The target is a cupin domain-containing protein from Gammaproteobacteria. The site combines strands and loops from the N-terminal part of its chain with a strand and tail at the C-terminus, and the binder is a 74-residue minibinder.

Target sequence: MSVEKNLVWKNLINRNFDDPEWQWQDFREGVDILPLHGDPSQGCSSALLRYHPGAQIPRHLHVGTEFLFILRGSQRDERGEYHTGTFLINPTDTSHEIVSEEGCVVLAVWEKPVRFIKAG

Starting binder: MTLYERMLAMSDDELVEYLKGKKPKLKKGSTISDFIDFLDEEQEENEDIGEDEEYPDLGFFVLKYPKVFERLIQ

Computed backbone of the complex, before any changes:
Amino acid sequence: MSVEKNLVWKNLINRNFDDPEWQWQDFREGVDILPLHGDPSQGCSSALLRYHPGAQIPRHLHVGTEFLFILRGSQRDERGEYHTGTFLINPTDTSHEIVSEEGCVVLAVWEKPVRFIKAG
Amino acid sequence: MTLYERMLAMSDDELVEYLKGKKPKLKKGSTISDFIDFLDEEQEENEDIGEDEEYPDLGFFVLKYPKVFERLIQ
Repeated sequence: MSVEKNLVWKNLINRNFDDPEWQWQDFREGVDILPLHGDPSQGCSSALLRYHPGAQIPRHLHVGTEFLFILRGSQRDERGEYHTGTFLINPTDTSHEIVSEEGCVVLAVWEKPVRFIKAG
Repeated sequence: MTLYERMLAMSDDELVEYLKGKKPKLKKGSTISDFIDFLDEEQEENEDIGEDEEYPDLGFFVLKYPKVFERLIQ
């Protein structure tokens, strides 16, 4: 599967994301990434993220708008829990922490990369 | 100059030499997550980031430097 040569991804909800044909790369503890388009250092970008069960993302600030579509499983933040088929928007100047107890796969589009907030 | 600014400004060769000077504990078998952890520690130790202050998510940029990572784990 060639992600960078393909501008069309069909049937993402019905795909087996754990099949070795998906070229997941390590990203952060408990989270893999599969870049789709764009260069986050240059602005807007998109990727698939795969959260393993129990994965957490520390508090971070959305400097640009973040768009998420849950393709498998669920994740939650301070505002709620988001299951497969959910599309959500994290507007600029909002922050949250994320936990995915069961794991999930999400389509993410970032206007700008997020920034972390140092815990006390 | 912050680590983030250095990563944006340096060539791969310059960045490899700079990071080797920090004596990373990266070796054959280390992962991208290990590289991100090293960079996060460098950022936190050397950039005087205060409580509740924001700082760059270097993970977004690490995937841009696969040759740098490969050279550091040799």

All the structures and outcomes here come from computation, and none from experiment.

In the starting model, the binder's third helix lays Ile32 and Ile36 across target Asp26, Phe27 and Arg28, while binder Asp40 and Asp57 form salt bridges with that arginine. A short binder strand, Asp52 to Pro56, pairs with the backbone of target Phe116 and Lys118. The binder's fourth helix brings Phe60, Phe61, Leu63 and Lys64 to the surface around target Ile33, Pro40, Ser41 and Trp110. Every substitution below is in the binder, and each design is made from, and compared with, the best design so far.

The first design, Thr31→Tyr + Glu53→Asn + Asp57→Phe + Phe61→Leu, underperforms the start by a wide margin in silico. Originally, Thr31 grazes target Asp26 from a loop, Glu53 pairs with the backbone of target Lys118, and Phe61 rests on target Ser41. The variant cannot be placed reliably, so its contacts are unknown. Phenylalanine at 57 cannot keep the salt bridge to target Arg28, which is a plausible cost, though any of the four substitutions could contribute.

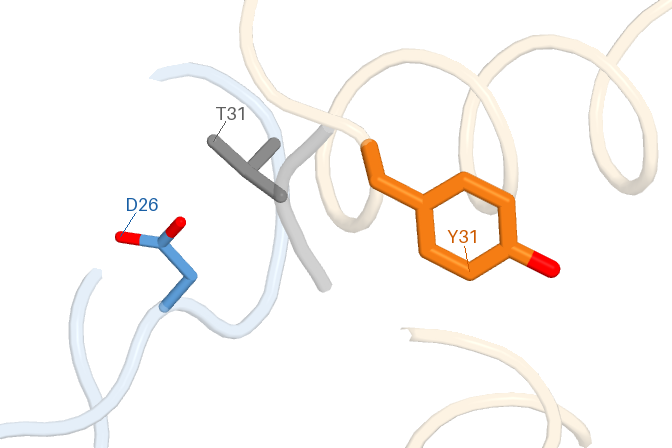
Thr31→Tyr laid onto the earlier pose near target Asp26, with the old side chain gray, the new one orange and the target blue. Each close-up shows one of several predicted models, with close polar atoms joined by dashes; the text follows the consensus of the predictions, so the two can differ.

Leu63→Phe has a positive predicted effect. In the fourth helix, leucine touches target Ile33, whereas phenylalanine lies against Asp39 and Pro40 in a target loop. Aromatic rings stack well on proline, and the larger side chain probably fills this space better. Phe63 is carried forward.

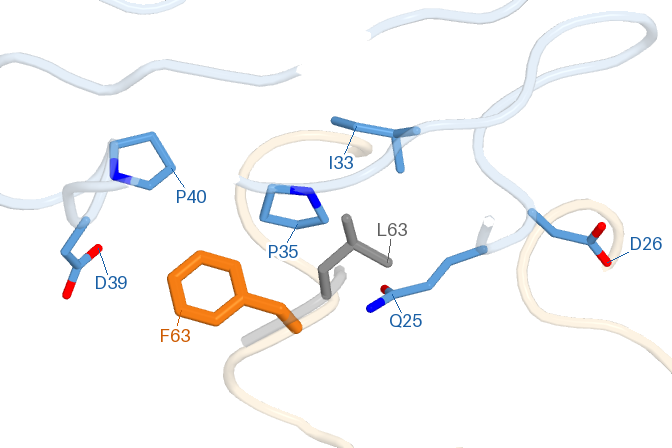
Leu63→Phe among target Ile33, Pro35, Asp39 and Pro40.

With Glu51→Gln + Asp52→Ser + Tyr55→Phe + Asp57→Asn, the predicted effect is strongly negative. These positions run through and beside the binder strand, where Glu51 touches target Gly120, and Asp52 and Tyr55 pair with target Lys118 and Phe116, respectively. No dependable complex emerges. Removing three negative charges near a basic stretch of the target, including the one facing its Arg28, may be responsible, but the tyrosine hydroxyl goes too.

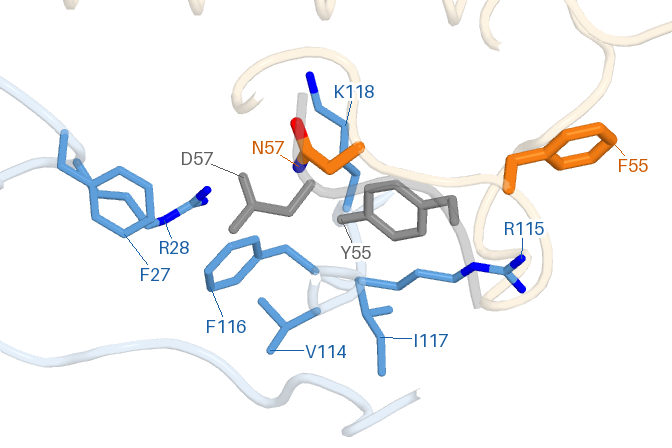
Asp57→Asn and Tyr55→Phe beside target Arg28 and Val114 through Lys118.

Tyr55→Ile, made alone, underperforms badly in silico. Besides pairing through its backbone, the tyrosine lies against target Phe116 and Lys118. The model offers no trustworthy placement for the variant, but a short, branched side chain presumably cannot cover the surface that the ring does, however well isoleucine suits a strand.

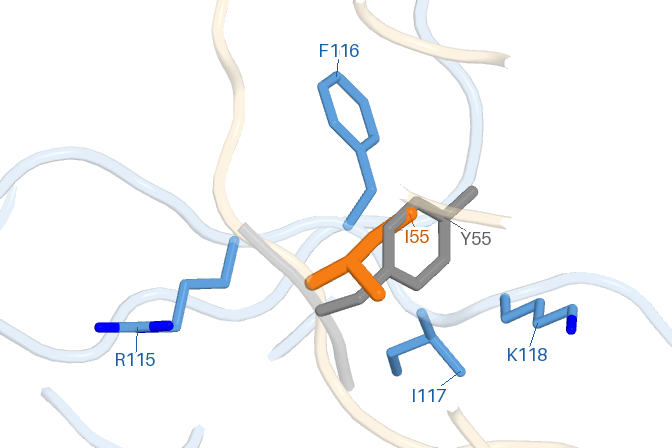
Tyr55→Ile opposite target Arg115, Phe116, Ile117 and Lys118.

The predicted effect of Phe60→Ala is large and negative. From the fourth helix, Phe60 reaches target Pro40, Trp110, Pro113 and Val114, a nonpolar patch assembled from distant parts of the chain. A methyl group would probably leave much of it uncovered, although the variant's position is too uncertain to show this.

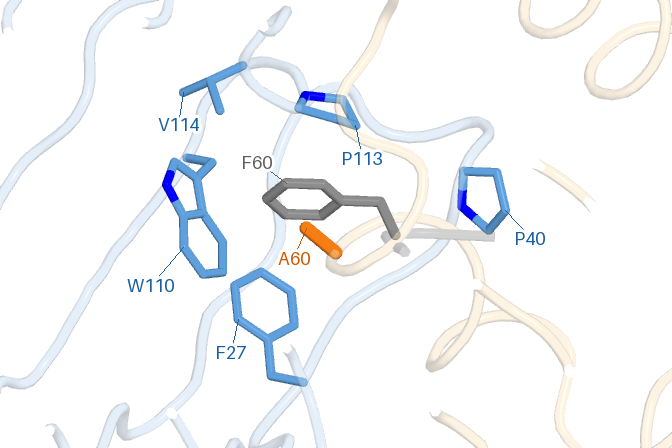
Phe60→Ala with target Phe27, Pro40, Trp110, Pro113 and Val114.

Pro56→Asp also heavily underperforms the best design so far in silico. The proline ends the binder strand and leans on target Arg115. An acid might seem a natural partner for arginine, yet the model finds no convincing arrangement. Proline may matter for its ring surface or for the way it restrains the backbone just before binder Asp57.

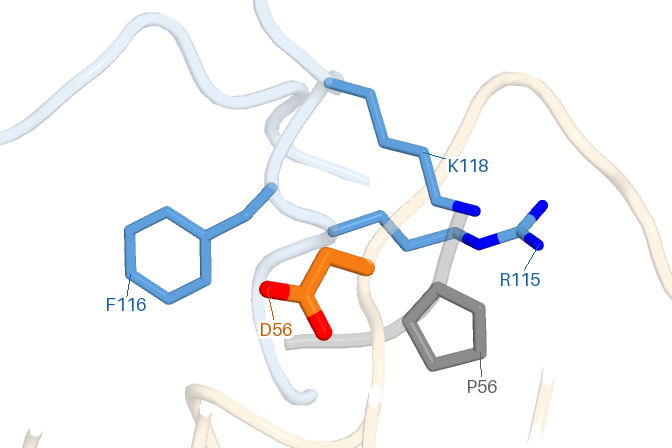
Pro56→Asp next to target Arg115, Phe116 and Lys118.

For Lys64→Glu, the predicted effect is sharply negative. This fourth-helix lysine forms a salt bridge with target Asp39 and a hydrogen bond with target Ser41. The glutamate's contacts cannot be established, but reversing the charge likely turns attraction to the aspartate into repulsion.

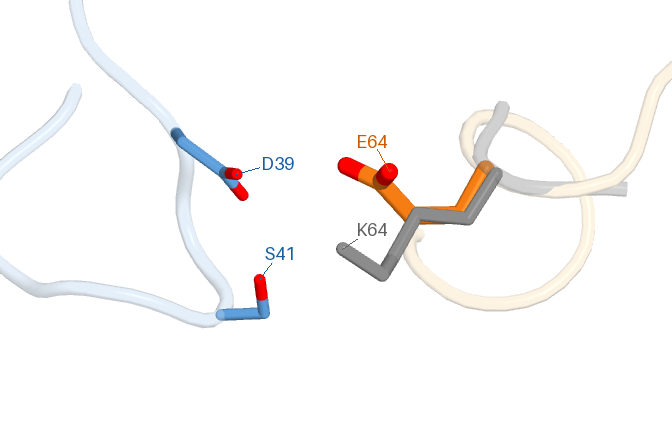
Lys64→Glu laid onto the earlier pose, with target Asp39 and Ser41.

Phe60→Asn underperforms severely in silico. The ring that covers target Pro40 and Trp110 is gone, and the binder has no well-defined position. Asparagine is larger than alanine, but it is apparently still too small, and its amide is a poor stand-in for an aromatic face.

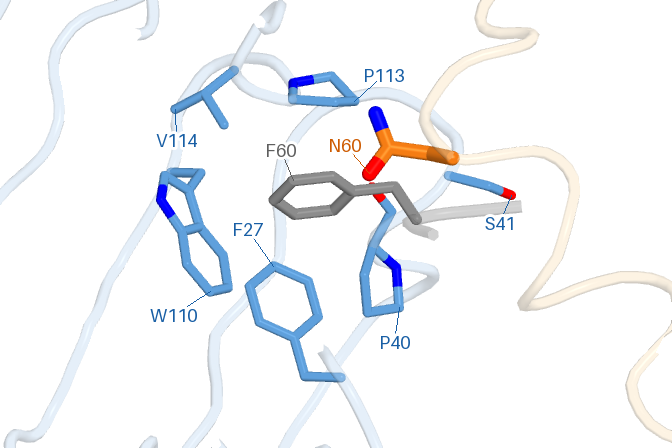
Phe60→Asn among target Phe27, Pro40, Ser41 and Trp110.

Next, Asp40→Glu + Glu44→Ile + Glu54→Asp + Asp57→Gly has a strongly negative predicted effect. Beforehand, Asp40 and Asp57 pair with target Arg28, Glu54 pairs with target Arg115, and Glu44 only brushes target Lys118. The design deletes one bridging acid and alters the reach of two others, which could disturb the pairing at both arginines. Without a reliable model of the complex, the blame cannot be divided.

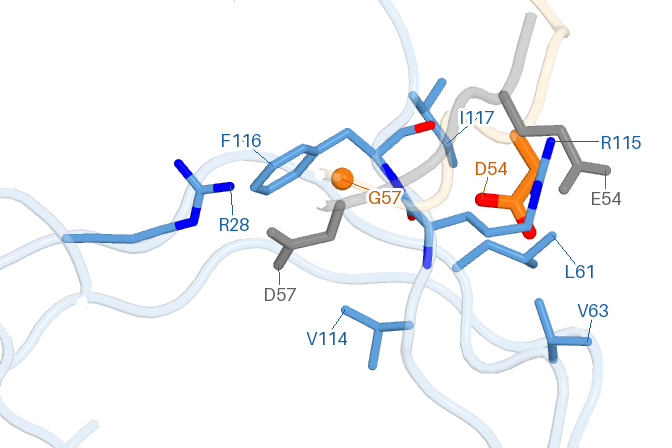
Glu54→Asp and Asp57→Gly laid onto the earlier pose, near target Arg28, Arg115 and Phe116.

Ser33→Lys outperforms the best design so far in silico. The serine, in the third helix, touches only target Asp26. Lysine extends along target Asp26, Phe27 and Arg28, and its backbone hydrogen-bonds to that of Asp26. Elsewhere, binder Ile32 gains target Gln25 and binder Phe63 gains target Pro35 and Ser45, while binder Thr31 and Phe61 give up contacts. The long side chain seems to seat the helix better against this target strand, and Lys33 is kept.

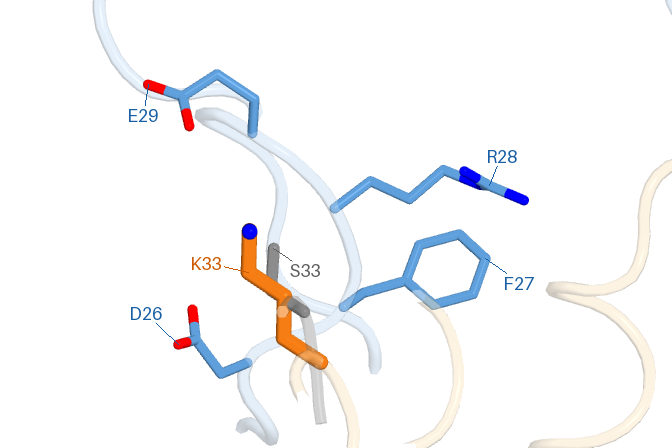
Ser33→Lys alongside target Asp26, Phe27, Arg28 and Glu29.

Combining Asp12→Glu + Lys33→Ser + Tyr55→Phe + Phe63→Leu gives a large negative predicted effect. Position 12 has no lasting target contact either way, and Phe55 keeps the tyrosine's contacts. Ser33 hydrogen-bonds to target Asp26 but loses target Phe27, and Leu63 exchanges target Pro35, Ser45 and Ser46 for Phe27 and Ile33. Undoing two earlier gains is the likeliest explanation, though a cost from the other substitutions cannot be excluded.

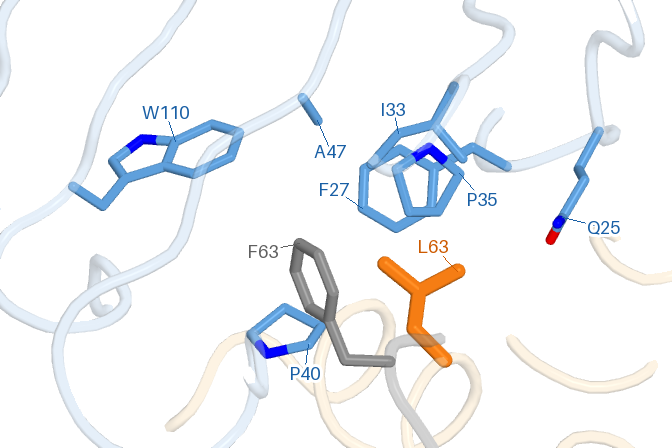
Phe63→Leu with target Phe27, Ile33, Pro35 and Pro40.

Phe60→Ala, now with Lys33 present, again underperforms greatly in silico. Where phenylalanine meets target Pro40, Trp110 and Pro113, alanine holds no consistent contact. The binder shifts, and its Phe63 loses target Ser46. This suggests that the ring at 60 helps position the whole binder.

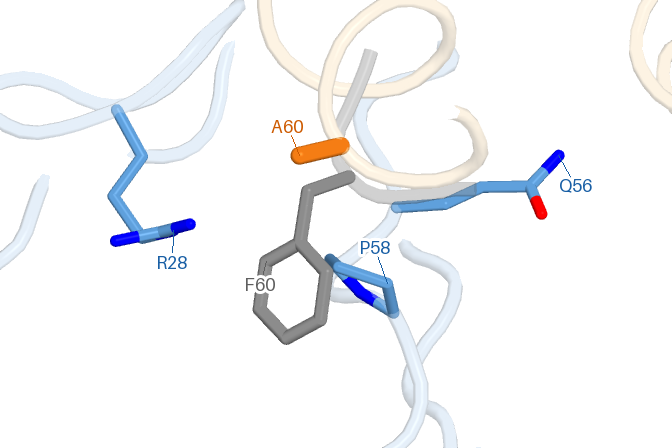
Phe60→Ala with the old binder laid onto the new pose, showing target Arg28, Gln56 and Pro58.

The predicted effect of Asp40→Asn is strongly negative. The third-helix aspartate forms a salt bridge with target Arg28, whereas asparagine merely skims target Phe116. Binder Ile32 and Lys33 also lose target Gln25 and Phe27, respectively, although binder Glu54 picks up target Leu61. Since aspartate and asparagine are nearly the same size, the charge is probably what counts.

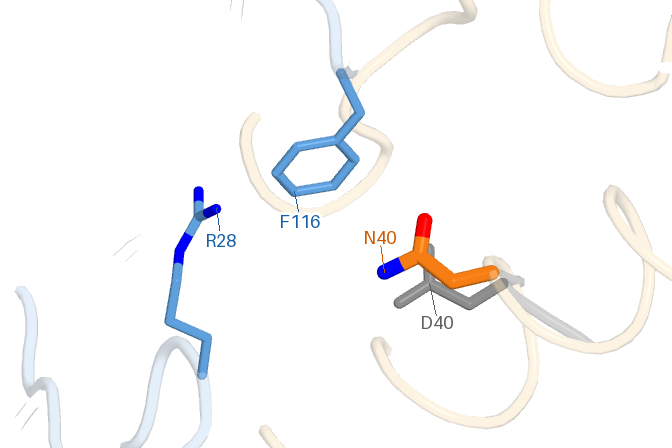
Asp40→Asn near target Arg28 and Phe116.

The design with Thr2→Ser + Ile32→Asn + Glu44→Ala + Asp52→Gly outperforms the best design so far in silico. Positions 2 and 44 make no persistent target contact before or after, and Gly52 retains the backbone pairing with target Lys118. Ile32 simply rests on target Gln25, but Asn32 hydrogen-bonds to it and to target Asp26, including that residue's backbone. Binder Thr31 regains a hydrogen bond to target Asp26, and binder Lys33 trades its packing on target Asp26 and Phe27 for Glu29. This polar network is an appealing explanation, but Asn32 is not tested alone. All four substitutions are carried forward.

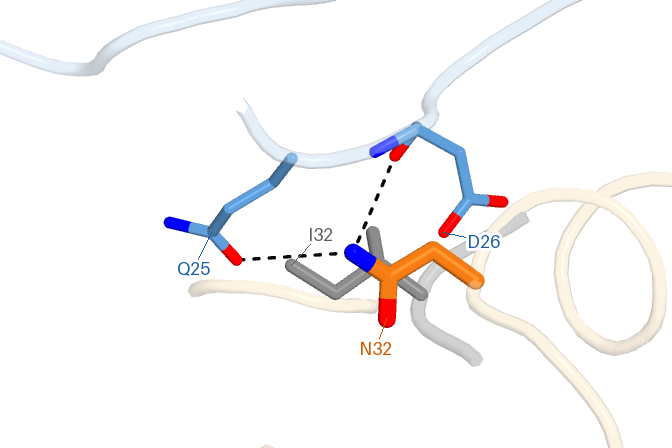
Ile32→Asn beside target Gln25 and Asp26.

Glu54→Val underperforms by a long way in silico. Valine still touches target Arg115 from the binder strand and adds target Leu61, but the salt bridge to the arginine disappears. Binder Asn32 and Ile36 also lose contacts with target Asp26 and Arg28, while binder Lys33 and Phe63 gain some. The added packing apparently does not make up for the charge pair.

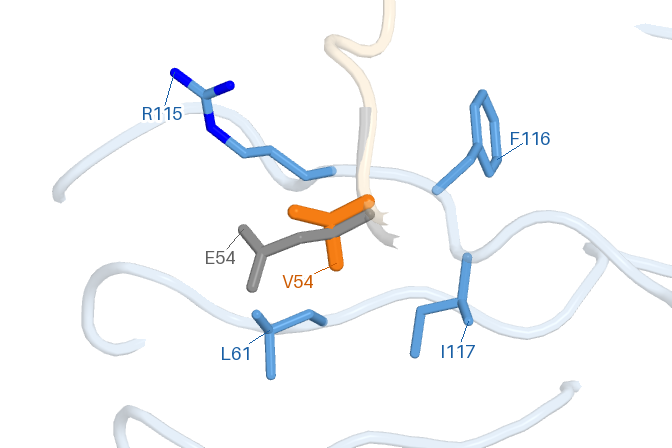
Glu54→Val with target Leu61, Arg115, Phe116 and Ile117.

For Lys33→Asn + Asp40→Glu + Tyr55→Met + Phe60→Ala, the predicted effect is heavily negative. The design removes a lysine that now forms a salt bridge with target Glu29, lengthens the acid facing target Arg28, and takes the rings away from target Phe116 and Trp110. Its placement is unresolved. Phe60→Ala is very costly alone, so this says little about the other three.

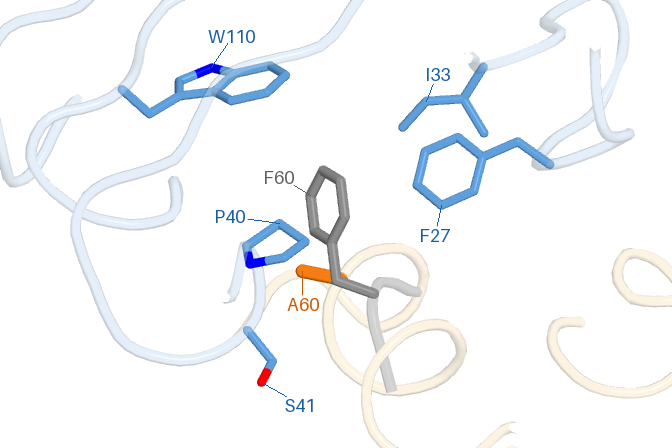
Phe60→Ala laid onto the earlier pose, among target Phe27, Ile33, Pro40 and Trp110.

Phe60→His comes out about level in silico. Histidine keeps the contacts with target Phe27 and Pro40, loses target Ile33 and Trp110, and adds target Ser41. Set beside alanine and asparagine, it suggests that a flat aromatic ring matters more here than strict hydrophobicity. With no clear gain, Phe60 stays.

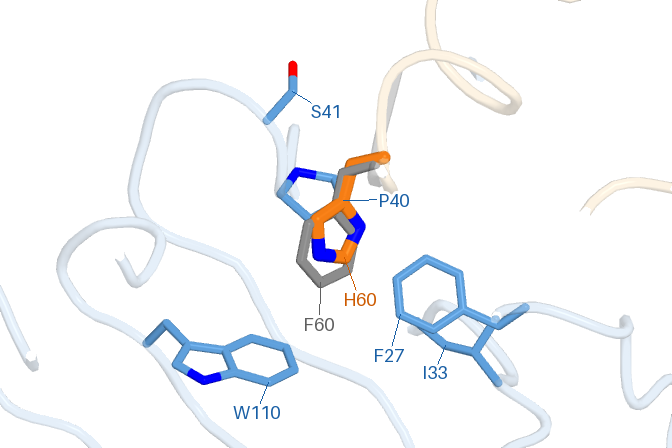
Phe60→His among target Phe27, Ile33, Pro40, Ser41 and Trp110.

The best design overall carries Thr2→Ser + Ile32→Asn + Ser33→Lys + Glu44→Ala + Asp52→Gly + Leu63→Phe. It far outperforms the start in silico, and its interface is predicted with confidence.

Final binder: MSLYERMLAMSDDELVEYLKGKKPKLKKGSTNKDFIDFLDEEQAENEDIGEGEEYPDLGFFVFKYPKVFERLIQ

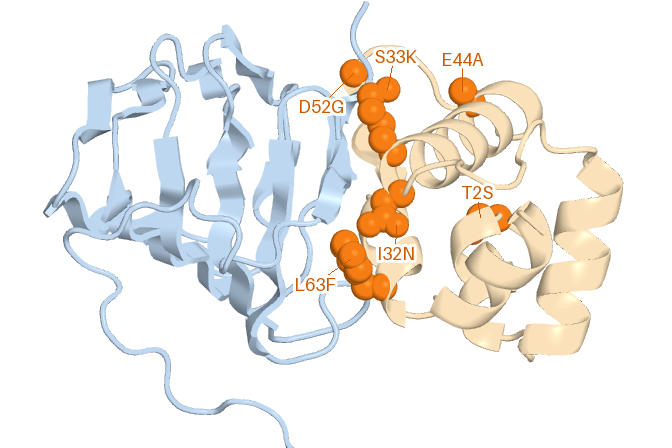
The final complex, with the target pale blue, the binder pale orange and the side chains that differ from the start as orange spheres.

For this target, the predictions favor a binder strand that pairs with the backbone of target Phe116 and Lys118, with tyrosine at binder position 55 and proline at 56. They also favor aromatic rings on the fourth helix: phenylalanine or histidine at 60, against target Phe27 and Pro40, and phenylalanine at 63, which ends up against target Gln25, Phe27, Ile33 and Pro35.

Around those rings, the favored charges complement the target's. Binder Asp40 and Asp57 face target Arg28, binder Glu54 faces target Arg115, and binder Lys33 and Lys64 face target Glu29 and Asp39. Asparagine at binder position 32 appears to suit target Gln25 and Asp26, although the evidence for it, as for Asp57, comes only from combined substitutions. The predictions argue against small, ringless residues at binder position 60, isoleucine at 55, aspartate at 56, neutralizing the acids at 40 or 54, and reversing the charge at 64.